# Mutating a helical minibinder against Recombination protein 2

The binder covered a surface of Recombination protein 2, from Pasteurellaceae, made mostly of loops, with exposed tryptophans and a short helix bearing both greasy and charged side chains.

Target sequence: MATLIVKNGRGILYDTGSAWQGGSMAELEILPYLQREGINLDKLILSHDDNDHSGGTKAILKNYPNVELISSSEKNYGESHRTFCIAGKEWEWQEIHFRILSPQKVVARADNPNSCVILLEDGKHRVLLTGDAETKNEQIFARTLGKINVLQVGHHGSKTSTGELLLSHTKPDLAIISSGRWNPWHFPHLSVMKRLKQHQSAVENTAVSGQIRVSFYHDKWKVSRQRTAFFPWYARPIGLSTE

Starting minibinder, 67 residues: MSEEERLQEKFYSLNQMEQALFRAVGFVVDGEVSAEDYLRQAKAVYEYRKEVFREYAEYKRRERAKQ

Predicted complex (target, then binder):
Amino acid sequence: MATLIVKNGRGILYDTGSAWQGGSMAELEILPYLQREGINLDKLILSHDDNDHSGGTKAILKNYPNVELISSSEKNYGESHRTFCIAGKEWEWQEIHFRILSPQKVVARADNPNSCVILLEDGKHRVLLTGDAETKNEQIFARTLGKINVLQVGHHGSKTSTGELLLSHTKPDLAIISSGRWNPWHFPHLSVMKRLKQHQSAVENTAVSGQIRVSFYHDKWKVSRQRTAFFPWYARPIGLSTE
Amino acid sequence: MSEEERLQEKFYSLNQMEQALFRAVGFVVDGEVSAEDYLRQAKAVYEYRKEVFREYAEYKRRERAKQ
């Protein structure tokens, strides 16, 4: 899973996707996209230290050695500049307000409960990035949230995340799930899908839609999907927005 | 973490790796990712896929044996 926030040719990357022997999502997709679009990466935020979120970190740092790494753990990735993701920290980036909601403390190695949870606000729109935060962690921050527009659904739509408390307080207009195209357990879990439907959230799954772009304008926002009926999959399938 | 949960995470990771290869074809065609690097990574994902499916088959055999 990886989420890129882009404004005026500058970017903040939330997670990096997986690494494997001889490769990474960062090298195959993220870095070529950043280079093609001419995006300068200001910050890299790691939700936690699991490979499917942090695996591309070294590849990102090699190409952006001065990027500020924000993480909830003390794990050393070879960064030159690090700050910690701790609840209560906030900053402005290009008139977008970022507020860290969880975790409450730094750990040696961050797992799902230690996910760096961030609220983004531009004055009219609100986006919640949860990493793989679990329902128990959601109890720490869900009651203080209000309505949001976009929720990144934790843990691939696992039943351990996206609880009733979070959804009842945030009532997201759109939930974005990163799940596999094929899996024997049929993620996202039916209980999560039912709960989202009960709260009238639209759902986008990256396994079906491909890359999902959410564009925020002065008085509206829209969702764009990479996959269309007339776009050949072999010709620039990544980074194109069509609607 | 249970054996089932561990396999679920492996299938998720495998699916993400396969989607990354699929989405990167355009970068390869346009010369932004070398064909040699792409093939090396595709081979690694293919070998991992075989491992994950072997582990899943063993898991299913053990589950049937409990019945």

The binder's first helix ran from target Trp185, past His155 and His156, to the target helix carrying Leu28, Glu29 and Arg36. Its second helix returned alongside the target loop containing Trp20 and Gly22.

All structures and mutational effects were computed by a model, not measured. Each variant was compared with the parent sequence, meaning the best design up to that point.

## Ala20Thr

Ala20Thr was predicted to be beneficial. In the binder's first helix, alanine had rested against target Glu29, whereas threonine reached target Trp20, Met25 and Leu28. Binder Gln16 also gained a hydrogen bond to target Ser178, while binder Leu21 slipped off Leu28. The branched side chain probably filled this nonpolar patch better, and the variant became the parent sequence.

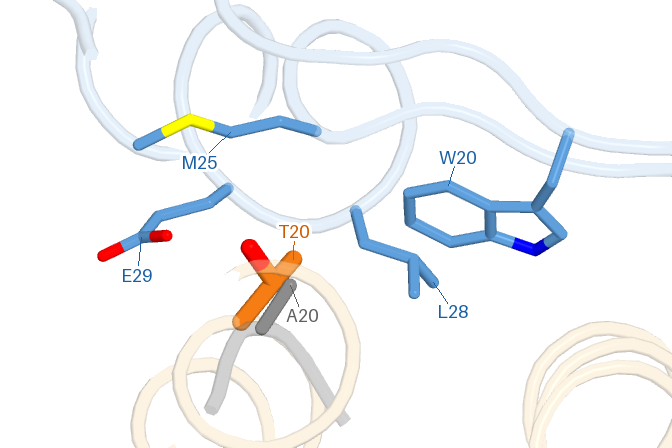
Ala20Thr beside target Trp20, Met25, Leu28 and Glu29, with the old side chain gray, the new one orange and target residues blue. Here and below, any dashes link polar atoms that lie close in one sampled model; the discussion ignores those that don't recur across predictions.

## Tyr38Ile

With Tyr38Ile, the binder was far less likely to bind, by the model. The tyrosine, in the second helix, had only grazed target Leu28, and the variant could not be placed on the target with confidence. So slight a contact did not explain the loss; the ring may have supported the binder's own fold. Tyr38 stayed.

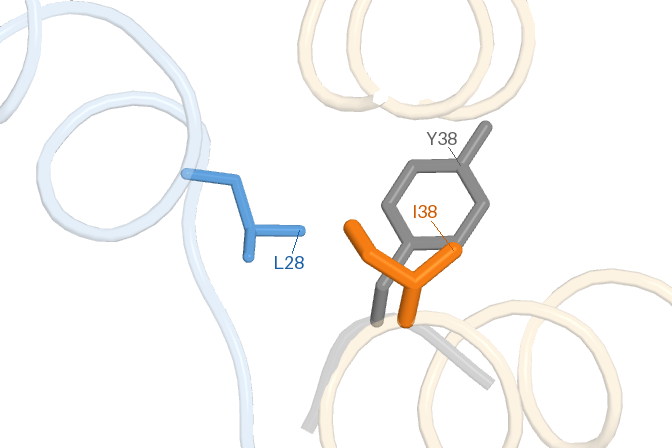
Tyr38Ile near target Leu28.

## Arg23His

Arg23His was predicted to be neutral. This first-helix arginine had formed a salt bridge with target Glu29. Histidine still lay against Glu29 and hydrogen-bonded to both it and target Arg227, so the new polar contacts may have offset the lost charge pair. The parent sequence kept arginine.

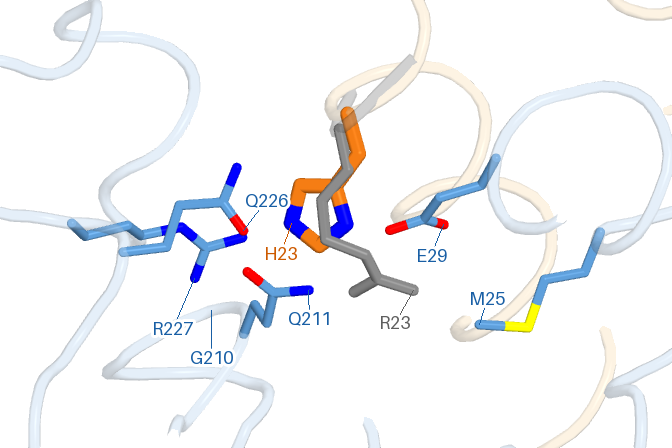
Arg23His with target Glu29 and Arg227.

## Phe22Met

The model rated Phe22Met harmless. Phenylalanine in the first helix had leaned on target Arg227, which methionine only brushed. That contact apparently contributed little, and the mutation was not adopted.

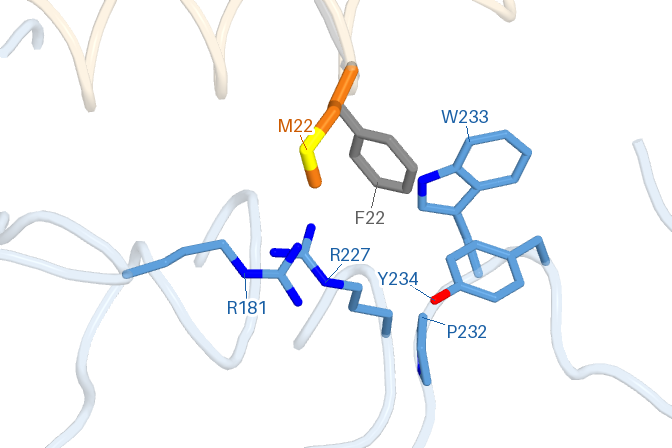
Phe22Met near target Arg227, Trp233 and Tyr234.

## Asp30Tyr

Asp30Tyr was predicted to be deleterious and was discarded. Aspartate, at the end of the first helix, had formed a salt bridge with target Arg36, while tyrosine found no lasting partner. Binder Tyr12 and Thr20 also lost contacts. The simplest inference was that the positively charged arginine favored an acidic neighbor over an uncharged ring.

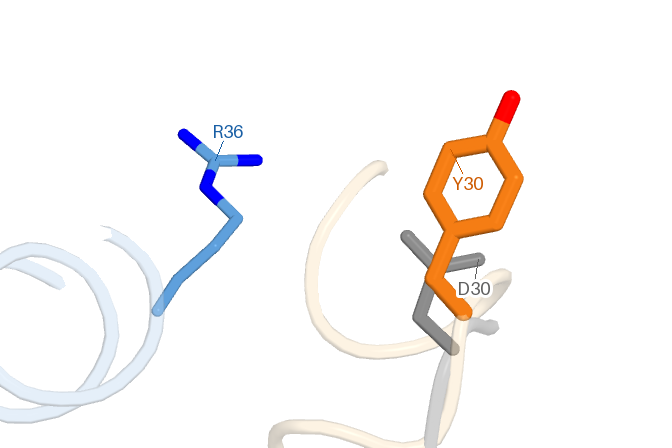
Asp30Tyr opposite target Arg36.

## Phe27His

The prediction for Phe27His was harmful, so phenylalanine remained. From the first helix, its ring had nestled among target Glu29, Pro32, Tyr33 and Arg36; histidine retained only Pro32. A smaller, more polar ring probably covered this surface less well. Binder Tyr12 lost its hydrogen bond to target His156 too, but that had also happened with the neutral Arg23His.

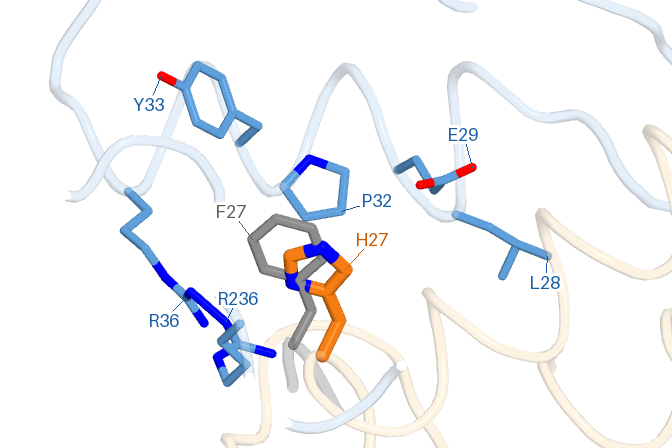
Phe27His among target Glu29, Pro32, Tyr33 and Arg36.

## Glu9Asn

Glu9Asn left the binder about as likely to bind, by the model. The first-helix glutamate had hydrogen-bonded to target His155 and His156 while sitting near the like charge of target Asp52. Asparagine removed that repulsion but scarcely reached His155, and binder Gln16 lost its bond to target Ser178. Gains and losses may have cancelled, and Glu9 was retained.

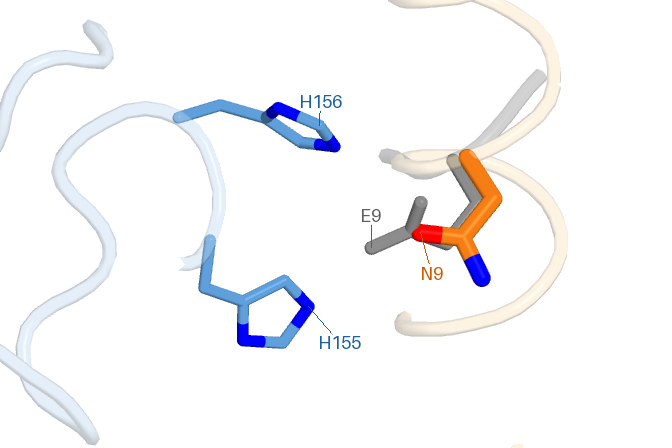
Glu9Asn beside target His155 and His156.

## Gln41Tyr

Gln41Tyr was predicted to be harmless. Glutamine in the second helix had lain against target Gly22, Gly23 and Leu28 and hydrogen-bonded to the backbone of Ser24. Tyrosine covered Gly23, Ser24 and Leu28, and its backbone bonded to that of Gly22. Binder Arg40 gained contact with Gly22 and binder Thr20 with target Glu29, but Thr20 and Val45 of the binder both left target Trp20. This apparently even trade was not carried forward.

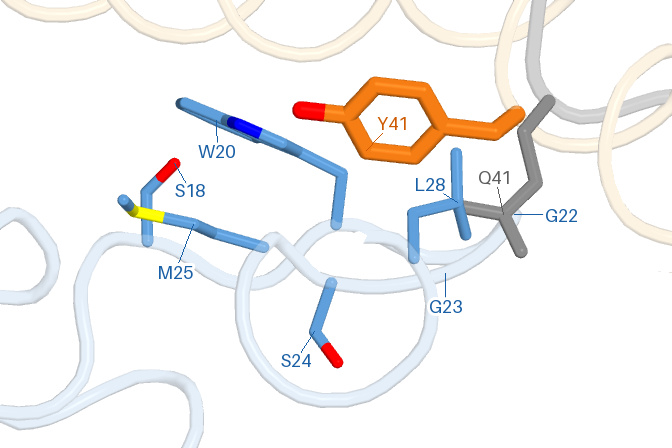
Gln41Tyr with target Trp20, Gly22, Gly23, Ser24 and Leu28.

## Ala44Gly

Ala44Gly made the binder more likely to bind, by the model, and joined the parent sequence. Before and after, this second-helix position made only glancing contact with target Trp20 and Gln21. The gains came elsewhere: binder Gln41 formed a backbone hydrogen bond to Trp20, binder Met17 met target Ser18, and binder Ser13 bonded to target Asp52. Glycine usually destabilizes a helix, but removing the methyl group may have let the target loop settle closer.

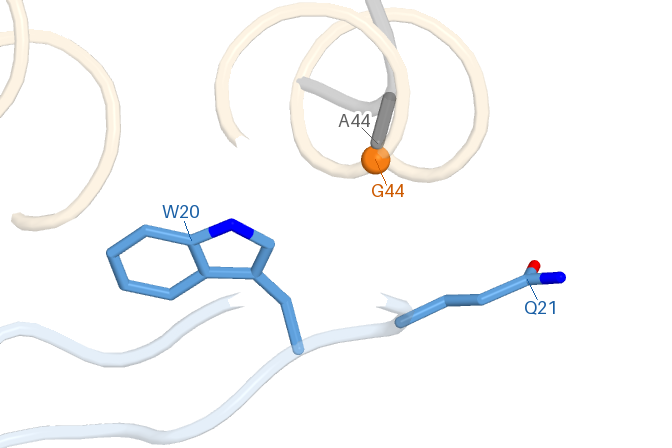
Ala44Gly next to target Trp20 and Gln21.

## Gln41Ala

Gln41Ala was predicted to be strongly beneficial and was carried forward. Alanine gave up glutamine's contacts with target Gly23 and Ser24, but kept the backbone bond to Trp20 and the contact with Leu28. It also pressed against Trp20 and made a backbone-to-backbone hydrogen bond with Gly22. Binder Val33 reached Leu28, binder Arg40 exchanged a hydrogen bond to Gly22 for packing, and binder Met17 left target Ser18.

Tyrosine had also made the backbone bond with Gly22 without a net gain, so that bond alone was an unlikely explanation. More plausibly, a small side chain allowed a snug fit against Trp20 and Leu28 together. Alanine was tested only alongside Gly44, so it may have depended on that neighbor.

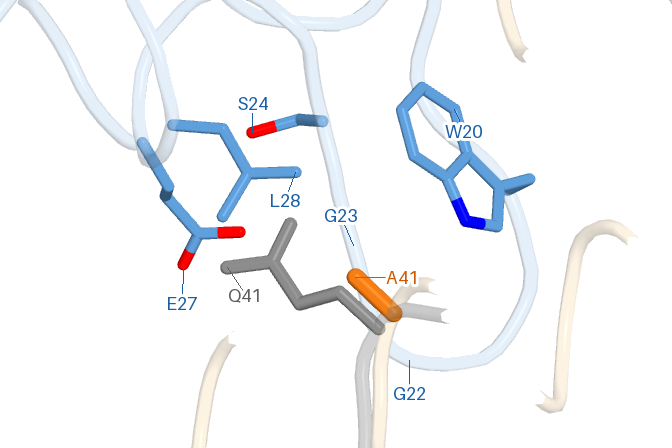
Gln41Ala with target Trp20, Gly22, Gly23, Ser24 and Leu28.

## Thr20Ile

For Thr20Ile, the predicted effect was neutral. Isoleucine preserved the packing on target Trp20, Met25 and Leu28 but lost the contact and hydrogen bond that threonine by then made with Glu29. Branched bulk therefore seemed to matter more than the hydroxyl group. Threonine stayed.

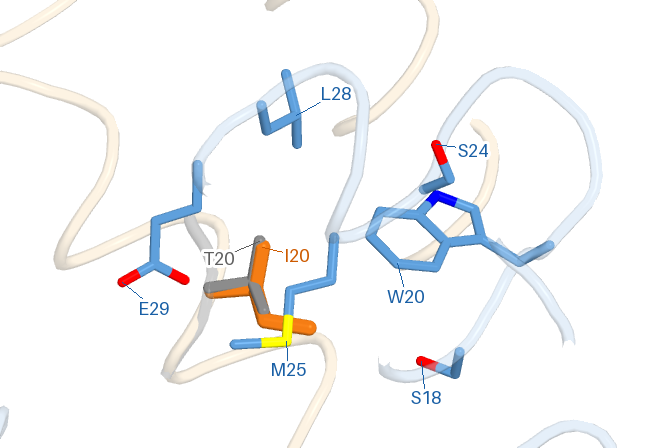
Thr20Ile among target Trp20, Met25, Leu28 and Glu29.

## Leu21Ile

Leu21Ile was harmless in the prediction and was not kept. This first-helix leucine had skimmed target Leu28, and isoleucine skimmed both Leu28 and Trp20. Binder Tyr12 gained a hydrogen bond to the backbone of target Ser178, as it had with Thr20Ile, again without evident benefit.

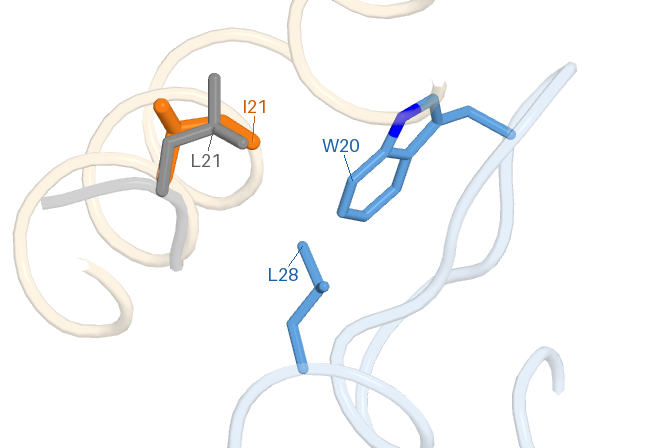
Leu21Ile near target Trp20 and Leu28.

## Phe22Met with Ala41 and Gly44

On the updated parent sequence, Phe22Met was predicted to be neutral. Neither side chain now held a persistent contact with the target, consistent with a position outside the main interface. Phenylalanine was retained.

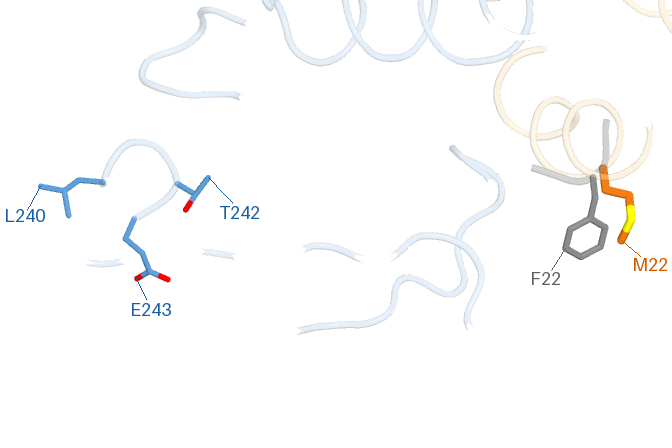
Phe22Met near target Leu240, Thr242 and Glu243.

## Glu4Asp

The binder carrying Glu4Asp was no more or less likely to bind, by the model. Near the start of the first helix, both acids lay against target Trp185 and hydrogen-bonded to it. The shorter side chain apparently did the same job, and the parent sequence was unchanged.

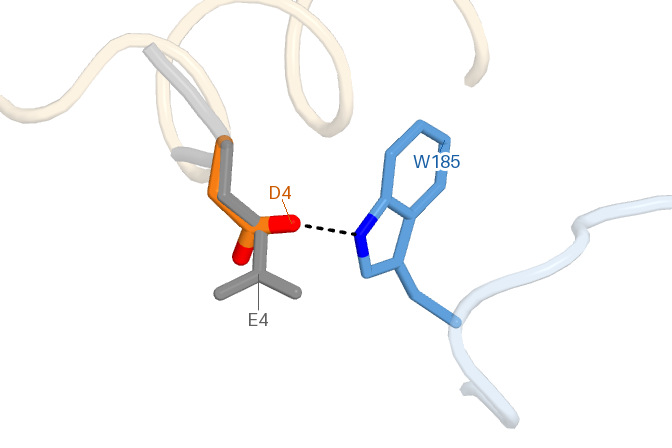
Glu4Asp against target Trp185.

## Phe22Ile

Phe22Ile was predicted to be harmless. Where phenylalanine had no stable target partner, isoleucine just touched target Tyr234. Binder Thr20 lost its hydrogen bond and contact with target Glu29, further suggesting that these were dispensable. The mutation was set aside.

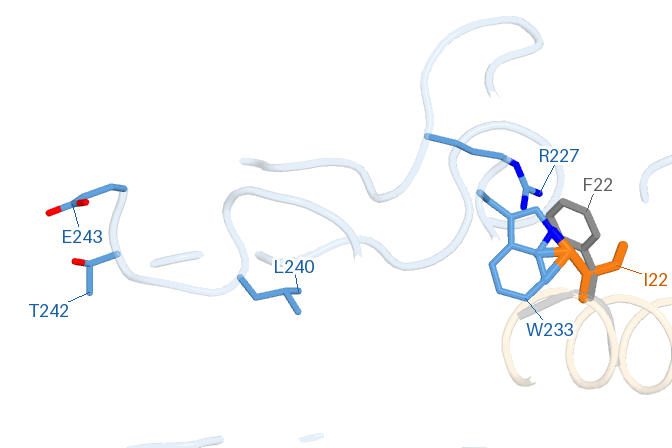
Phe22Ile near target Arg227, Trp233 and Leu240.

## Arg61Lys

Arg61Lys had a neutral predicted effect and was not adopted. Far along the second helix, neither residue engaged the target, and the exchange conserved the positive charge.

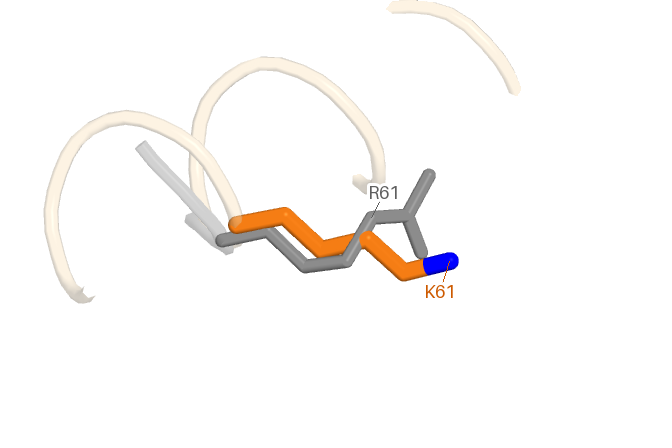
Arg61Lys, with no target residue close enough to be drawn.

## The resulting design

The best design combined Ala20Thr, Ala44Gly and Gln41Ala. By the model, it was far more likely to bind than the starting design, and its interface was predicted with confidence.

Final sequence: MSEEERLQEKFYSLNQMEQTLFRAVGFVVDGEVSAEDYLRAAKGVYEYRKEVFREYAEYKRRERAKQ

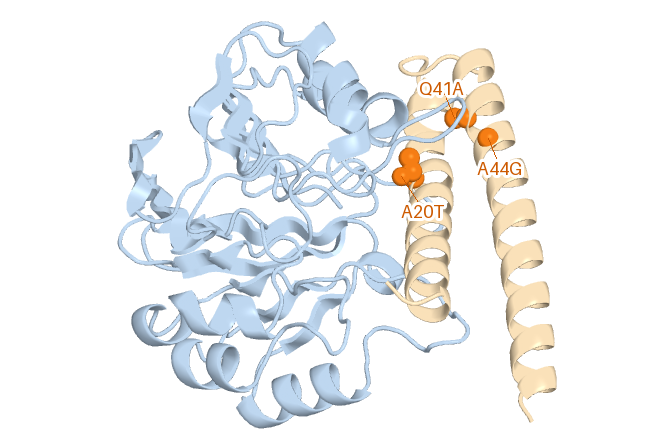
The whole final complex, with the target pale blue, the binder pale orange and the side chains that differ from the start as orange spheres.

## What the predictions favor against this target

The predictions favored a close fit around target Trp20 and Leu28: a branched threonine or isoleucine at binder position 20, alanine at 41 and glycine at 44. Along the target helix, they favored phenylalanine at binder position 27 against Pro32 and Tyr33, and aspartate at 30 opposite Arg36. Binder position 23 accepted arginine or histidine as a polar partner for target Glu29.

Elsewhere, binder Leu7, Gln8, Phe11 and Tyr56 surrounded target Trp185, and binder Tyr12 lay against target His156. These were never mutated, so their importance was suggested only by the structures. Binder positions 4, 9, 21, 22 and 61 tolerated the substitutions tried.

The predictions argued against a smaller, polar ring at binder position 27, against trading the acid at 30 for tyrosine, and against returning to a long side chain at 41. Most strongly, they disfavored replacing binder Tyr38 with isoleucine, even though that tyrosine hardly touched the target.